# Substitutions in a minibinder against a TIGR02444 family protein

The target was a TIGR02444 family protein from Phyllobacteriaceae, or possibly one domain of it. Its site was mostly helical, with hydrophobic and charged side chains close together.

Target sequence: MDLNEQSSPADAAWAFLVDFYGRVGVSEACLVLQDEAGLDVVEMLMLVYADIALGKSLSNGEIAAMRAGMSSWRQDVVLPLRALRRTLKPAREDIADNAKEQLRAQIKKAELTAERLQVDFLARWLENATSGGPALAATLSGLIPEHSHSSTVEKALAQIIALAQAGRVAPTQRPAAP

Starting binder, 65 residues: MSELEKLKEAFFRFIIKYGLELSFDSSQENRKDLFEMDEEEFEEVKEEYLEENGLEEEFIEFLKN

Predicted complex (target, then binder):
Amino acid sequence: MDLNEQSSPADAAWAFLVDFYGRVGVSEACLVLQDEAGLDVVEMLMLVYADIALGKSLSNGEIAAMRAGMSSWRQDVVLPLRALRRTLKPAREDIADNAKEQLRAQIKKAELTAERLQVDFLARWLENATSGGPALAATLSGLIPEHSHSSTVEKALAQIIALAQAGRVAPTQRPAAP
Amino acid sequence: MSELEKLKEAFFRFIIKYGLELSFDSSQENRKDLFEMDEEEFEEVKEEYLEENGLEEEFIEFLKN
Repeated sequence: MDLNEQSSPADAAWAFLVDFYGRVGVSEACLVLQDEAGLDVVEMLMLVYADIALGKSLSNGEIAAMRAGMSSWRQDVVLPLRALRRTLKPAREDIADNAKEQLRAQIKKAELTAERLQVDFLARWLENATSGGPALAATLSGLIPEHSHSSTVEKALAQIIALAQAGRVAPTQRPAAP
Repeated sequence: MSELEKLKEAFFRFIIKYGLELSFDSSQENRKDLFEMDEEEFEEVKEEYLEENGLEEEFIEFLKN
């Protein structure tokens, strides 16, 4: 492998997501959005990546297609692995805890791999996305089911947007009015 | 936030950024576990993680910034 060769689109996306998720406050806001609004965190973070890193805004139709394209992967692979990880957390009477935790570590790695594959798919999908959709704030607000909007959810969303935009320092001619 | 809670938060962020890639949902489980530990258990878990991965100096540097 060439150590100086440019990363693939999937590698670039993953690196962005990990870096952003590790910034102060981001994981906490993601948890609120997941628990209270039912958001798929990977989908949301990929939309942040698209806007901030790629300069691409997706239309509502494109977002719907993106969600539909990964729906079965999430249902068939990601969520079952997550459920198994959670089921295996308590100690058991039949299998020694250290052996169970070794198995559980493998399941955690499989869950991570399943999320990376979701990112890989979405990164390639985004190569063909347009840049004519709404601003990031409108895009992310549109992910929230109408009945799930609350002051807590809106605060978490605003924090994601602010943290995403704070990481982008560019000499702009004039920002658009919100 | 107590000094212990601040160190737990820093260690959580360090694991995310420098030491491990976790699925986003399992990272939340990890965070909950860390914050439920008492100080003695947390220090043991932290020291074992850093030693096994050779990250002691990296974490010290992370705490400075």

The structures here were modelled rather than measured, so read every effect on binding as a prediction. Each round altered the template, meaning the best design so far. Substitutions always refer to the binder.

## Round 1: S26A/Q28A

In the binder's second helix, S26 lay against target R85, while Q28 touched target L31 and hydrogen-bonded to target Y21 and the S27 backbone. The predicted change in binding was an increase, and this variant became the template.

The alanines kept the R85 and L31 contacts, although several polar links disappeared. Alanine's preference for helices may have outweighed those losses.

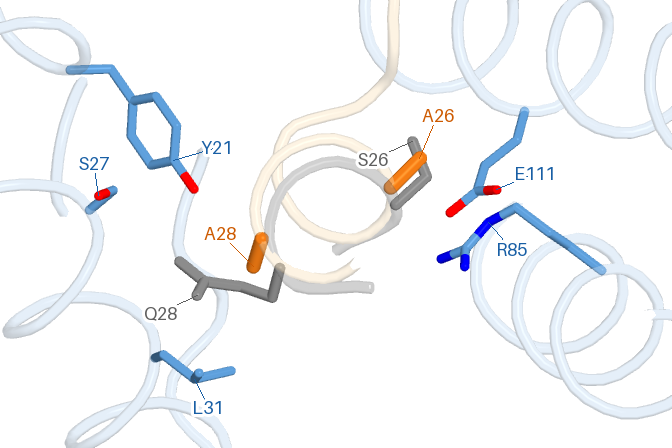
Q28A and S26A near target Y21, S27, L31 and R85, with old side chains gray, new ones orange and target residues blue. Here and below, any dashes link polar atoms that lie close in one sampled model; the text follows the consensus of the predictions, so the two can differ.

## Round 2: R13K/I16T/E29I

In the first helix, R13 hydrogen-bonded to the target's G22 backbone and I16 contacted target V18, Y21 and G22. In the second, E29 formed salt bridges with target R85 and R104. With these substitutions, the complex was predicted to form far less readily.

No reliable pose emerged. Lost charge pairing or reduced hydrophobic contact could have been responsible.

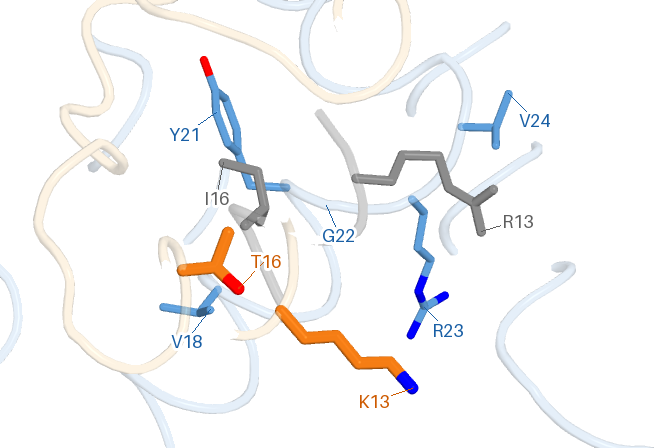
I16T and R13K beside target V18, Y21, G22 and V24.

## Round 3: S23E/F24I/E29Q

Loop residue S23 hydrogen-bonded to target E111, F24 nestled among target W14, L17, Y21 and V42, and E29 paired with target arginines. On this prediction, the substitutions made binding much weaker.

The model could not place the binder confidently. Adding an acid near E111, removing the ring and neutralizing E29 were all plausible costs.

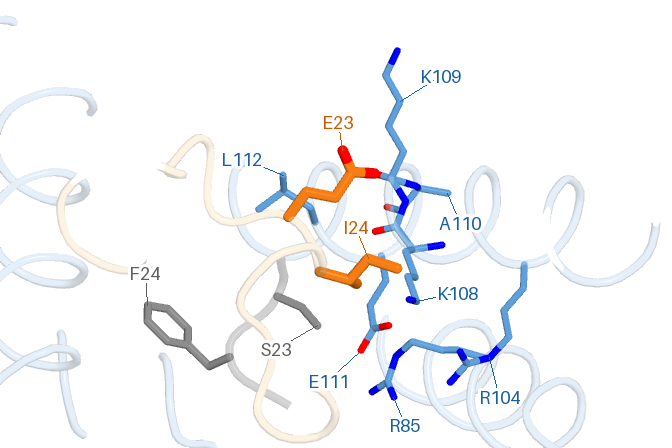
F24I and S23E laid onto the earlier pose, with target R85, K108, E111 and L112.

## Round 4: F12H/R13I/I16F

F12 touched target S27, R13 bonded to the target's G22 backbone, and I16 covered target V18, Y21 and G22. Against the target, these substitutions made for a worse binder in the model.

H12 gained a hydrogen bond to S27, but I13 could not supply arginine's, and F16 lost G22. The exchange apparently suited this patch less well.

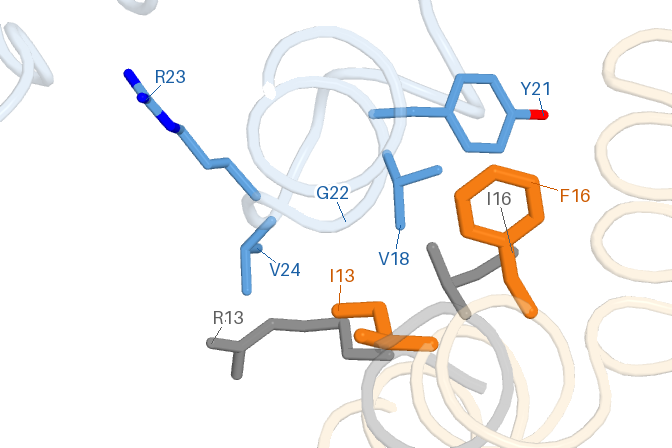
I16F and R13I facing target V18, Y21, G22 and V24.

## Round 5: S23D/A28G/E29D

S23 sat by target E111 and E115, A28 touched target L31, and E29 reached target R85 and R104. Predicted binding was severely compromised when all three were replaced.

The pose became uncertain. Aspartate at 23 may have repelled the target's acids, glycine may have loosened the helix, and D29 may have been too short.

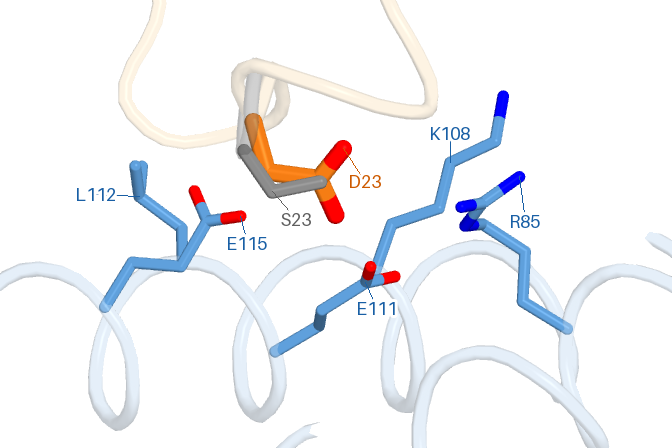
S23D near target K108, E111, L112 and E115.

## Round 6: I16L/A26S/D33E

I16 contacted target V18, Y21 and G22, A26 touched target R85, and D33 formed a salt bridge with target K89. Against the template, the variant roughly tied on predicted binding and was not adopted.

L16 kept only Y21, while S26 and E33 retained their partners. Binder F24 gained target V18 as R13 lost its contacts, so small effects may have cancelled.

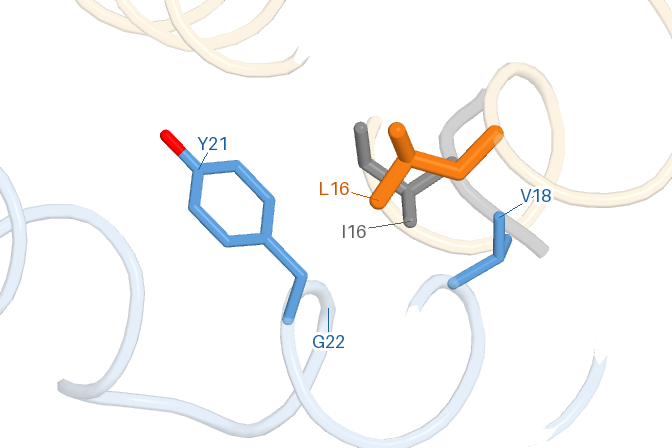
I16L beside target V18, Y21 and G22.

## Round 7: I16L/D25S

I16 still lay on the same patch. D25 hydrogen-bonded to target Q34 and paired with target R82, R85 and R86, but was also near the like-charged target E111. The computed change in binding was a gain, giving a new template.

L16 touched V18 and Y21, and S25 hydrogen-bonded to Q34, R82 and R85. Serine may have preserved polar contacts while relieving repulsion, though it was never tested alone.

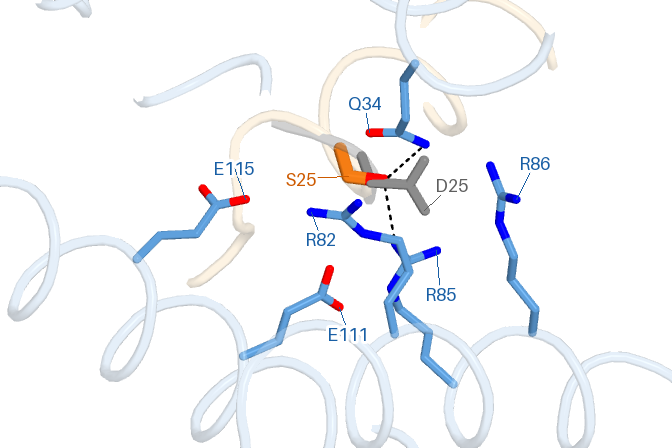
D25S among target Q34, R82, R85, R86 and E111.

## Round 8: F24Y

F24 contacted target W14, L17, V18, Y21 and E115, and its backbone hydrogen-bonded to Y21 and E115. With tyrosine here, the complex was expected to form much less readily.

Y24 kept most contacts but lost V18, and binder A28 lost target Y21. The hydrophobic pocket probably accommodated the added hydroxyl poorly.

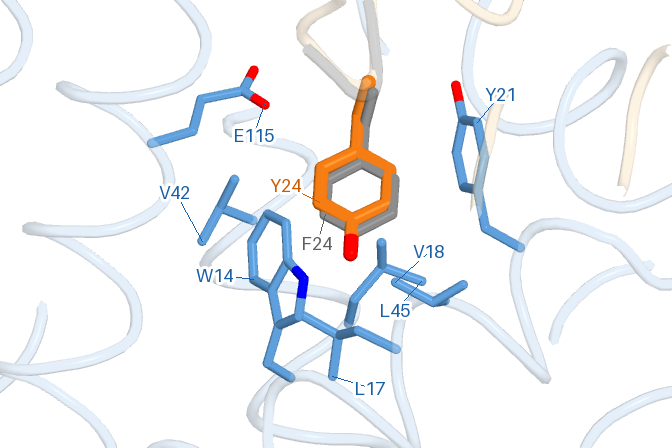
F24Y amid target W14, L17, V18, Y21 and V42.

## Round 9: L22G/S23G/D33E

In the loop, L22 leaned on target K108 and S23 hydrogen-bonded to target E111. Farther along, D33 paired with target K89. On this prediction, the substitutions made binding stronger, and they were carried forward.

The glycines only grazed the target, and E33 kept its salt bridge. Binder E21 gained one with K108, and F24 regained target V42. A more flexible loop may have let its neighbors settle.

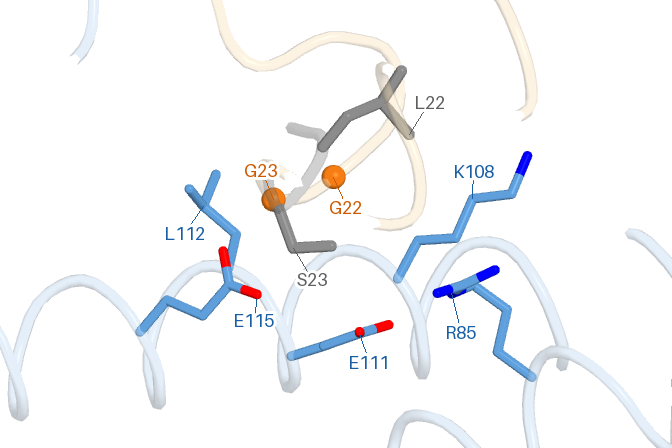
S23G and L22G near target K108, E111, L112 and E115.

## Round 10: L16F/G23E

L16 rested on target Y21, while G23 skimmed target K108, L112 and E115. Together, the substitutions made for a far worse predicted binder.

The pose shifted, neither new residue held a steady contact, and binder E21 lost K108. Extra bulk at 16 or an acid near E115 could have displaced the binder.

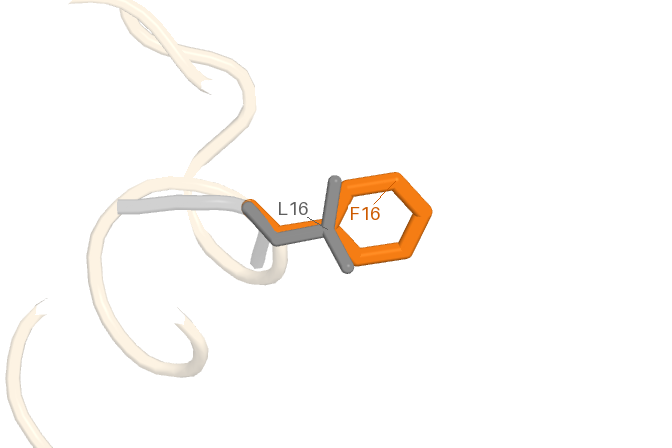
L16F with the old binder laid onto the new pose, and no target residue close enough to draw.

## Round 11: Y49K

Y49, in the binder's third helix, had no consistent contact with the target. With lysine there, predicted binding improved, and the variant became the template.

K49 had no consistent contact either. Binder F12 newly touched target G22, but the contacts did not clearly explain the gain.

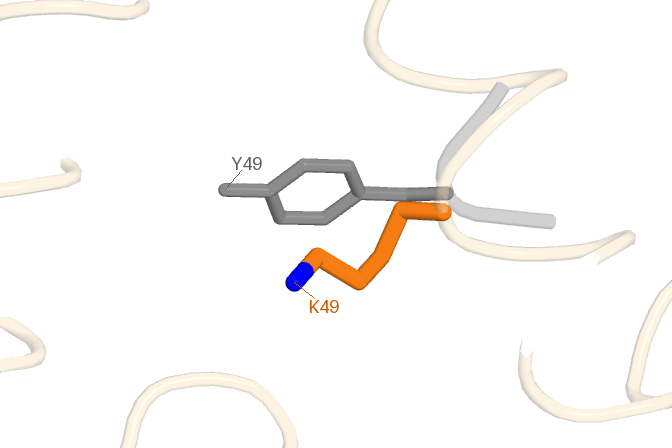
Y49K, with no target residue close enough to draw.

## Round 12: G23W/A28M

G23 made only glancing contact, and A28 fitted against target Y21, S27 and L31. Against the template, the variant lost heavily on predicted binding.

No dependable pose was found. Either larger side chain may have crowded the interface.

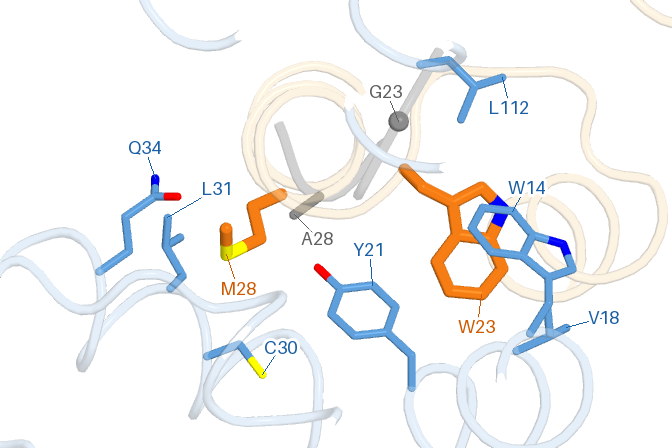
A28M and G23W with target W14, Y21, L31, Q34 and L112.

## Round 13: E21D/G22D

Binder E21 formed a salt bridge with target K108, and binder G22 brushed target K108 and L112. The predicted change in binding was a large decrease.

D22 took over the salt bridge, D21 made little contact, and binder A28 lost target Y21. Keeping a charge pair was apparently not enough, perhaps because the loop needed glycine's freedom.

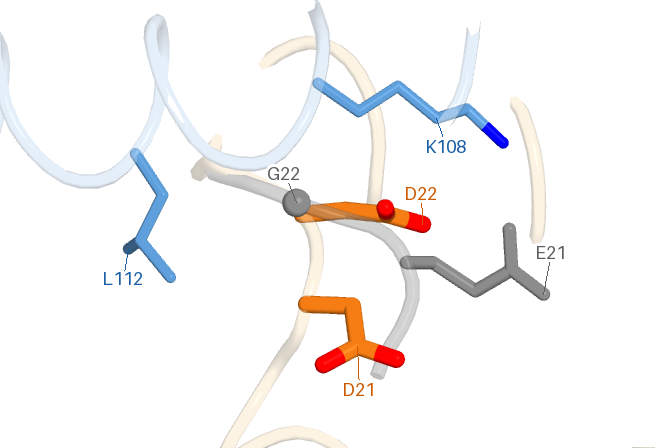
G22D and E21D beside target K108 and L112.

## Round 14: L16A/E29S

L16 touched target Y21, and E29 now lay against target L31 while pairing with target R85 and R86. With both shortened, the complex was predicted to form far less readily.

The binder's placement was unreliable. Lost packing, lost salt bridges or both could account for this.

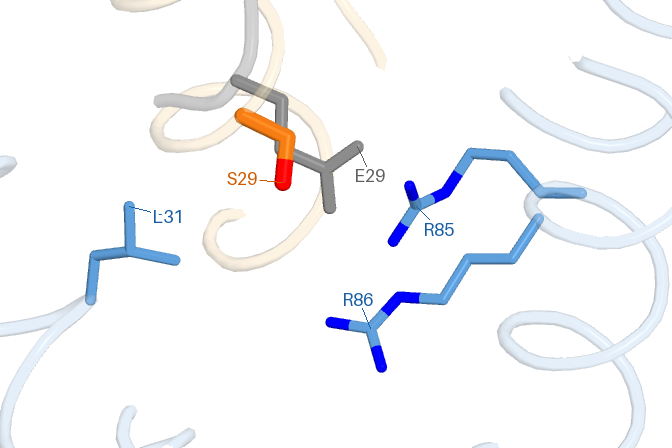
E29S near target L31, R85 and R86.

## Round 15: F24N

F24 filled the pocket lined by target W14, L17, V18, Y21 and V42. On this prediction, asparagine made binding much weaker.

N24 hydrogen-bonded to target Y21 and E115 but gave up the hydrophobic contacts, and binder S25 lost its bond to target Q34. A small polar side chain probably left the pocket unfilled.

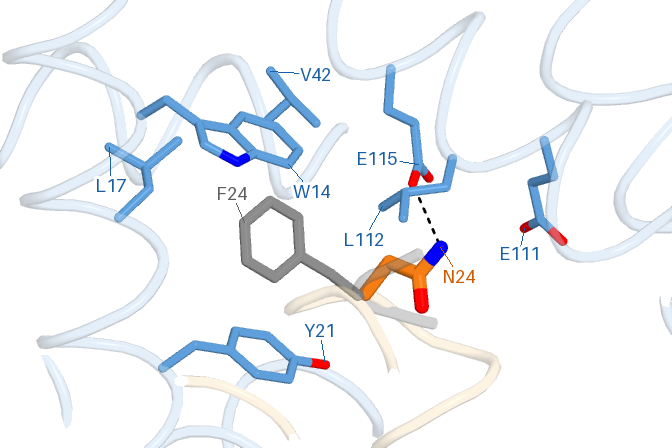
F24N with target W14, L17, Y21, V42 and E115.

## Round 16: G23Y/F24L

G23 passed lightly over target K108, L112 and E115, next to F24 in its pocket. The substitutions made for a much poorer binder in the model.

No convincing pose remained. Tyrosine may have crowded the loop, or leucine may have filled the pocket less well.

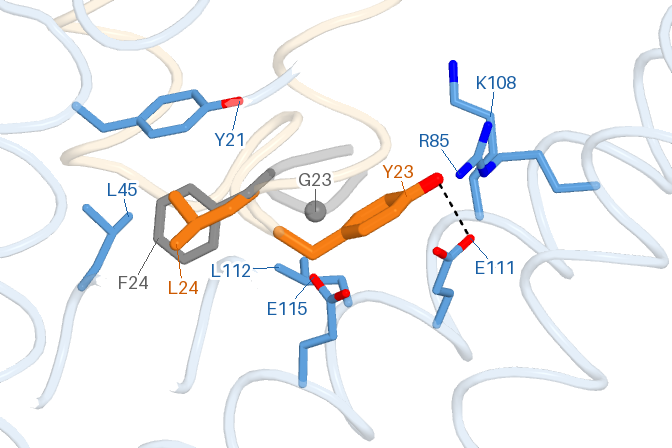
F24L and G23Y near target Y21, L45, K108, E111 and E115.

## What this target wants from a binder

The best design came from round 11 and carried I16L/L22G/S23G/D25S/S26A/Q28A/D33E/Y49K. Its interface was modelled with confidence, and its predicted binding was far better than at the start.

Final binder: MSELEKLKEAFFRFILKYGLEGGFSASAENRKELFEMDEEEFEEVKEEKLEENGLEEEFIEFLKN

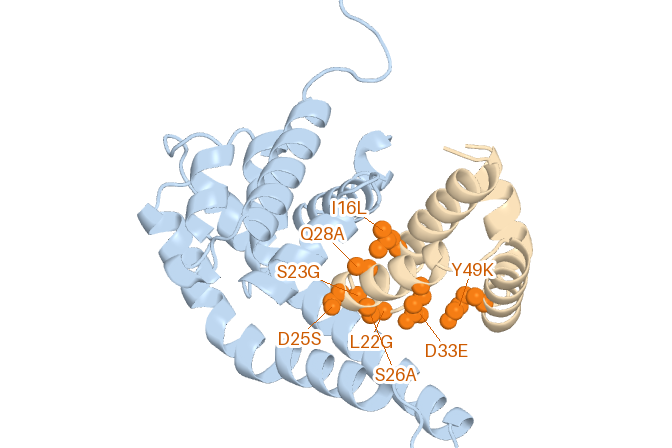
The final complex, with the target pale blue, the binder pale orange and side chains that differ from the start as orange spheres.

Most clearly, the predictions favored phenylalanine at binder position 24, in the pocket around target W14, L17 and Y21. Tyrosine and asparagine each fared far worse as lone substitutions.

The remaining interface preferences rested on combined substitutions and were less certain. The predictions favored a medium-sized aliphatic residue at 16 against target Y21, glycines at 22 and 23, serine at 25 facing target Q34, R82 and R85, and alanines at 26 and 28. They also favored glutamates at 21, 29 and 33, opposite target K108, R85 and R86, and K89 respectively.

Every variant that put an acid or a large ring at 23, or replaced E29, fared far worse in the model, making those the other changes to avoid.